# Mutating a minibinder against a DUF4157 protein

The target is a DUF4157 domain-containing protein from unclassified Caudoviricetes.

Target sequence: MVIWESFARLLAKKVLGLLAREYMEYEGEKVEILFVRRLIPGWAWAQTWGRVILVRADHGDENSLNFLLRHEVVHVRQWKKYGFFFPFAYLFSSVKAFLSGKHPYYDNEFEAEAYKRG

Starting binder sequence: MTLEERVLAELERQREALREEAGGSPVDEEVVEKFYRLSTLQVRLAFKNDRGEEITEEELELLEEAAEDFSDFLEEALEARKRAAAQ

In silico complex, binder last:
Amino acid sequence: MVIWESFARLLAKKVLGLLAREYMEYEGEKVEILFVRRLIPGWAWAQTWGRVILVRADHGDENSLNFLLRHEVVHVRQWKKYGFFFPFAYLFSSVKAFLSGKHPYYDNEFEAEAYKRG
Amino acid sequence: MTLEERVLAELERQREALREEAGGSPVDEEVVEKFYRLSTLQVRLAFKNDRGEEITEEELELLEEAAEDFSDFLEEALEARKRAAAQ
């Protein structure tokens, strides 16, 4: 988890156009929010790497930000549960959904949970 | 084995399992290969950063290219499936 958080900060700074940093608390964890100019892939609005949440700076108003963060903090909980291996569990779930004739994002078990609980 | 080597070995096992599920479909196998290429690159660069080694601009470009390639291919494959189902 810490390895991925460090890498996410590096990418935000060197690739994604880091503009600002904020903090919040979620279930006793200090969560770092990094506002960036873009994400990879380009259609993404937010991504969670451990306790680091990357959010596009053009997310809209405060309501749009709150909507995104409600979703992303579920991923913070998932990261806590799966630890270092979460990105591989996530991508495996997406590929397996696709191979099963389902949607790689909406039928990804981790995204489905985030939408339900968010 | 180092943690990095153990993680890469696990990714290879995941690749093999997903390839078997793809069942020889060229499009599905390509999705699995792009997943593997992106994942291994992410691991290698994340551990390189953890060791305090500098990640070069070329390496960052390769990572971005792998991520966009995987995302674009998966989206195209999904759209092709939708078109075939609409026939």

All structures and binding outcomes described here are computed predictions, not measurements.

## Design 1

If the binder is mutated by E21->Y + E57->A, it is predicted to bind about as strongly. In binder helix 1, E21 forms a salt bridge with target K96 and a hydrogen bond with target S100. Tyrosine instead lies against K96 and hydrogen-bonds to it, perhaps an even trade. Binder position 57 makes no steady contact either way. The starting binder remains the parent sequence.

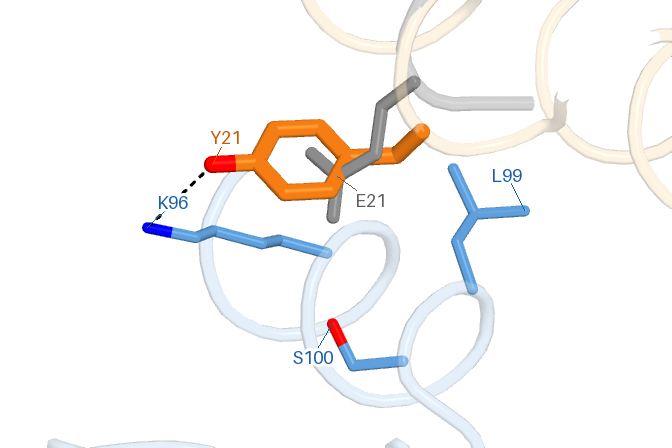
E21->Y beside target K96, L99 and S100, with the old side chain gray, the new one orange and target residues blue. These views use one predicted model apiece and draw its polar contacts as dashes; the text follows the consensus of the predictions, so the two can differ.

## Design 2

In silico, E21->T + S71->W should leave affinity about the same. Threonine keeps only the contact with target L99. In helix 3, tryptophan replaces serine's hydrogen bond to target W43 with packing against W43 and L91. The added bulk brings no net benefit, and neither mutation is kept.

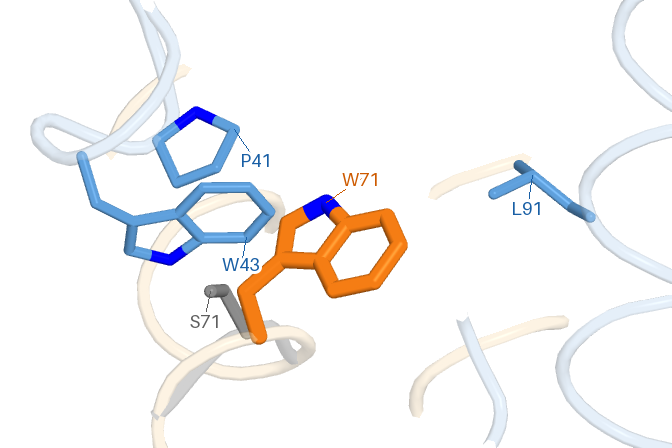
S71->W with target P41, W43 and L91.

## Design 3

With S39->A + L78->Y, predicted affinity increases. In helix 3, leucine touches target H103 and P104, while tyrosine also reaches F98 and K102, plausibly covering this loop and its surroundings better. In helix 2, alanine keeps serine's contact with target F88 and may better suit that nonpolar ring. Either could be responsible, and both enter the parent sequence.

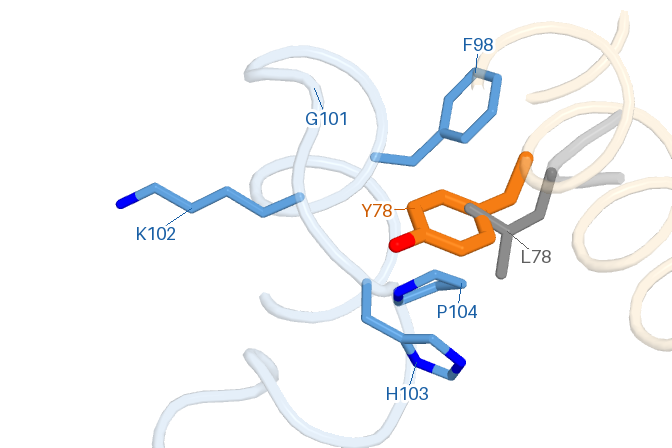
L78->Y with target F98, K102, H103 and P104.

## Design 4

If the parent sequence takes L18->I + L45->Y, it is expected to bind less strongly. Binder L18, in helix 1, rests against target F92, V95 and K96. Isoleucine, which branches closer to the backbone, loses K96, and binder E21 loses its salt bridge too. Binder position 45 still touches target F7, so position 18 is the likelier cause. The pair is dropped.

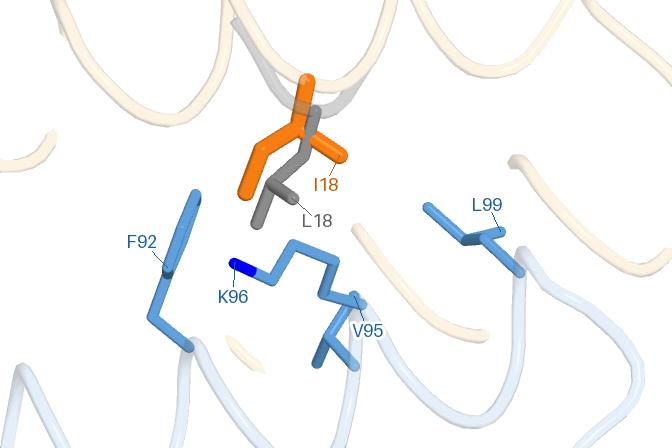
L18->I with target F92, V95, K96 and L99.

## Design 5

In the model, E21->A + E64->L should hardly alter affinity. The salt bridges to target K96 and R38 both disappear. Leucine in helix 3 keeps target I40 and adds V15 and L16, so nonpolar contact may offset the lost charge pairs. The parent sequence stays.

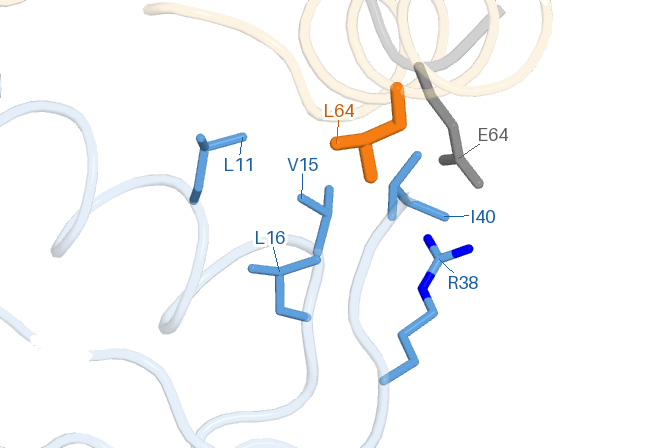
E64->L with target V15, L16, R38 and I40.

## Design 6

With L11->F + L63->M, affinity is predicted to decrease. Phenylalanine in helix 1 still meets target F88, and methionine in helix 3 still meets target F7 and L11. However, binder V7, Q14 and L18 lose target F88, F92 and V95, respectively. The larger ring may be displacing helix 1, though it is not tested alone. Neither mutation is kept.

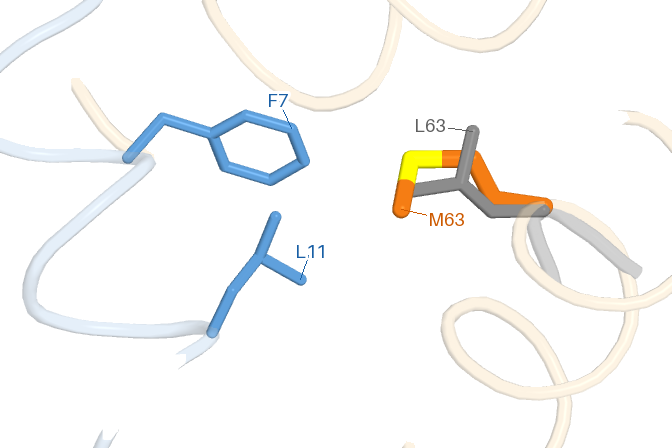
L63->M with target F7 and L11.

## Design 7

If helix 2 receives A39->E + L45->R + A46->G, the binder is predicted to bind less strongly. Glutamate sits against target F88 and L91, and arginine against target F7, probably costly places for charges. Glycine gives up alanine's contact with target W4, only grazes F7, and generally destabilizes helices. Any of these could contribute, and all are discarded.

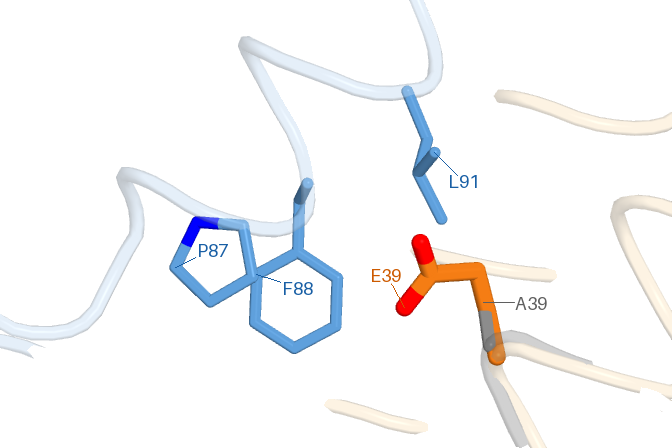
A39->E with target P87, F88 and L91.

## Design 8

In silico, E21->Q + E68->V should make little difference to affinity. Glutamine exchanges the salt bridge with target K96 for a hydrogen bond to S100. Valine, in helix 3, loses target P41 and only brushes I40. Both binder positions appear tolerant, and the parent sequence is unchanged.

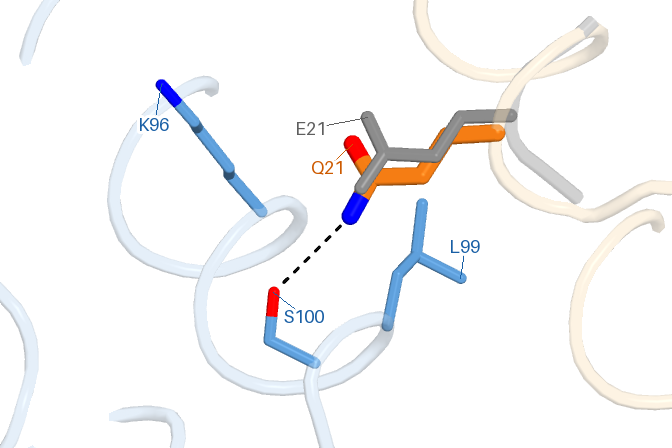
E21->Q with target K96, L99 and S100.

## Design 9

With L18->V + V27->A, expected affinity falls. The shorter valine at position 18 keeps target F92 but loses V95 and K96, while binder position 27 merely skims target F98 before and after. Together with design 4, this suggests that leucine's reach and shape matter. The pair is not kept.

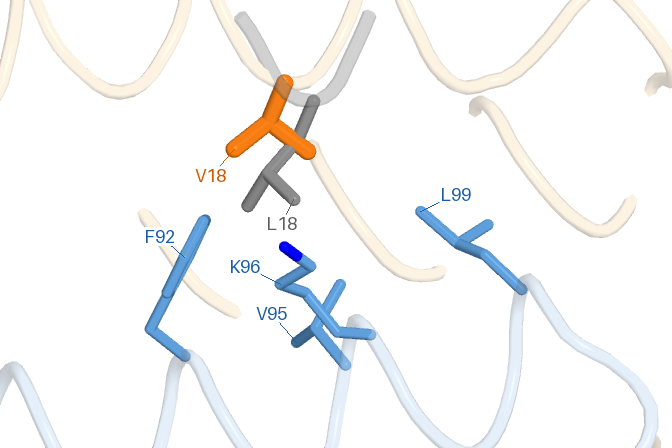
L18->V with target F92, V95, K96 and L99.

## Design 10

If the binder is mutated by Q42->M + N49->H, it is predicted to bind more strongly. Both sit in helix 2. Methionine keeps target W4 and adds W49, and its flexible, nonpolar chain plausibly suits these rings. Histidine retains asparagine's hydrogen bond to target S6 and contact with L10, adding a bond to the S6 backbone and packing against S6 and F7. Their separate effects are unknown, and both join the parent sequence.

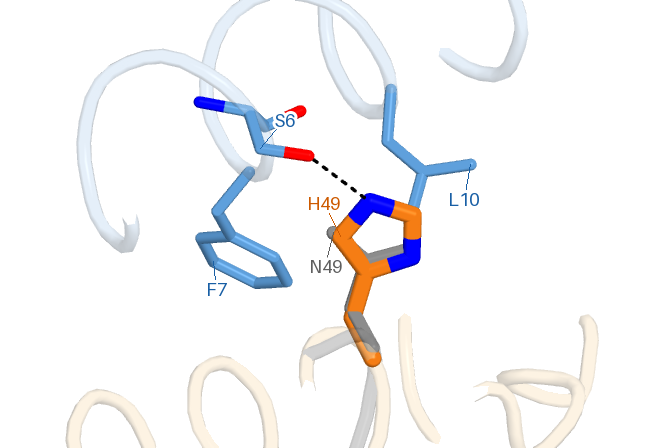
N49->H with target S6, F7 and L10.

## Design 11

In the model, D28->A + M42->Q should lower affinity. Early in helix 2, alanine scarcely reaches target L99, where aspartate rested. Restoring glutamine at binder position 42 gives up target W49. Either loss could explain the decline, and the parent sequence stands.

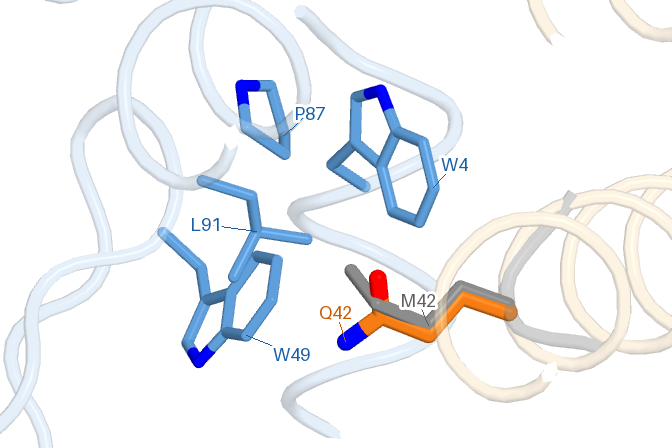
M42->Q with target W4, W49, P87 and L91.

## Design 12

With V7->T + V43->A + A77->M, computed affinity rises. Each position keeps its target partners: F84, F85 and F88 for threonine, F88 for alanine, and F98 for methionine. Elsewhere, binder L3 gains target F84 and F85, and binder V27 settles against target F98. The helices may sit more snugly on these rings, but the contacts single out no mutation. All three are carried forward.

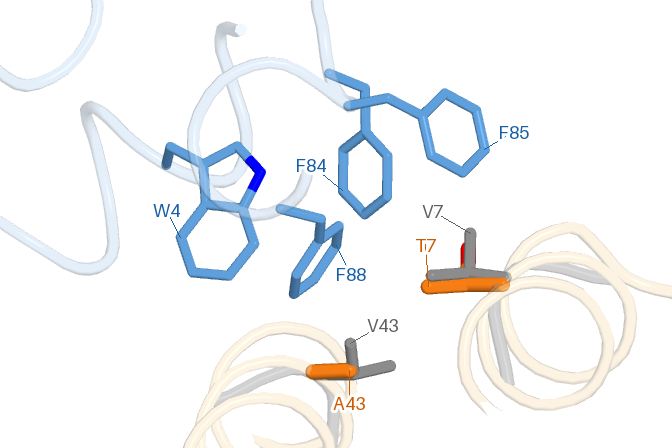
V7->T + V43->A with target W4, F84, F85 and F88.

## Design 13

If the parent sequence takes F35->M + A46->M + L60->Y, it is expected to bind about as strongly. Binder M35 keeps target L91 and V95, binder M46 adds target I3 and F84, and binder Y60 adds target L11. Losses elsewhere, including binder H49's bond to the target S6 backbone, may cancel these gains. None is kept.

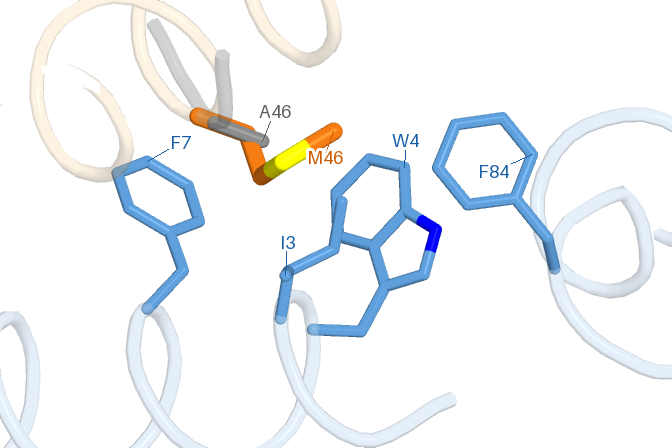
A46->M with target I3, W4, F7 and F84.

## Design 14

In silico, L11->I + M42->Q + R81->Q should leave affinity roughly unchanged. Binder positions 11 and 81 keep target F88 and F98, respectively, while position 42 again loses target W49. This hints that D28->A mattered in design 11, although new contacts here, including binder Q14's hydrogen bond to the target F88 backbone, could mask the loss of methionine. The parent sequence stays.

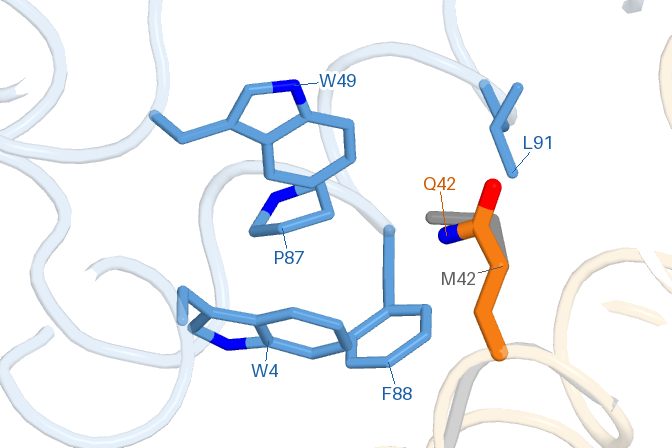
M42->Q with target W4, W49 and F88.

## Design 15

With D50->G + L60->E, predicted affinity more or less stays put. Glycine drops aspartate's contact with target I3. In helix 3, glutamate keeps leucine's contacts with target K14 and V15 and adds a salt bridge to K14. Unlike the charges in design 7, this one has a partner, which may explain its tolerance. Neither mutation is adopted.

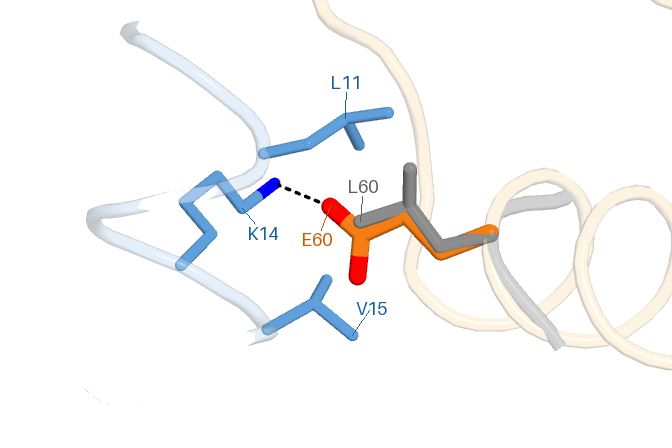
L60->E with target L11, K14 and V15.

## Design 16

If helix 2 receives L38->N + L45->I, the binder is predicted to bind far less strongly. Polar asparagine loses leucine's contact with target L91, while isoleucine still touches target F7. In helix 1, binder L3 loses target F85, and binder T7 loses target F84 and F85. Both new residues favor helices less than leucine does, so the bundle may shift. The pair is rejected.

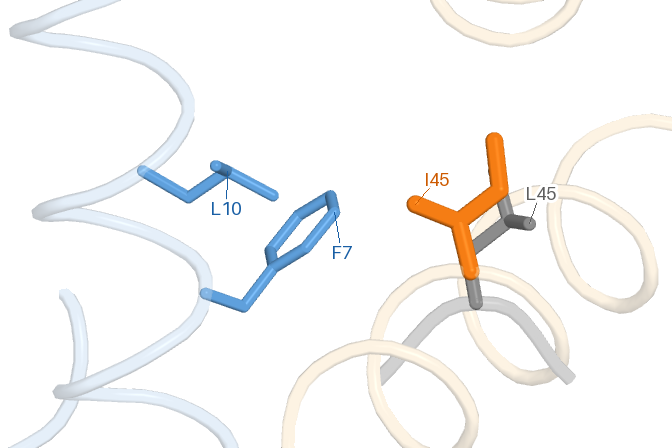
L45->I with target F7 and L10.

## What this target wants

Design 12 is the best overall, predicted to be far better than the start. It carries V7->T + S39->A + Q42->M + V43->A + N49->H + A77->M + L78->Y.

Final binder sequence: MTLEERTLAELERQREALREEAGGSPVDEEVVEKFYRLATLMARLAFKHDRGEEITEEELELLEEAAEDFSDFLEEMYEARKRAAAQ

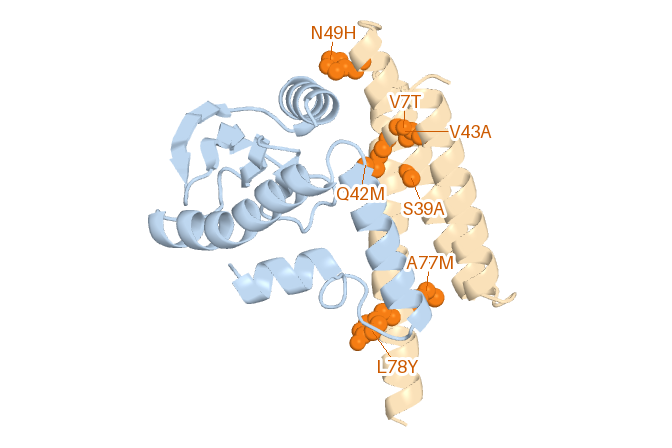
The final complex, with the target pale blue, the binder pale orange and side chains that differ from the start as orange spheres.

The predictions favor a largely nonpolar face fitted to the target's aromatic rings, although no mutation is tested alone. In helix 1, they favor binder T7 and an aliphatic residue at 11 against target F88, and leucine at 18 against target F92, V95 and K96. In helix 2, they favor alanines at 39 and 43 beside target F88, leucines at 38 and 45 on target L91 and F7, histidine at 49 bonding to target S6, and, less certainly, binder D28 and M42. In helix 3, binder M77 and Y78 cover target F98, with the tyrosine extending over the adjacent loop.

The salt bridges from binder positions 21 and 64 appear replaceable, and extra contact alone guarantees no gain. The predictions argue against shortening or rebranching binder L18, a large ring at 11, unpaired charges at 39 and 45, glycine at 46, and especially asparagine at 38 combined with isoleucine at 45.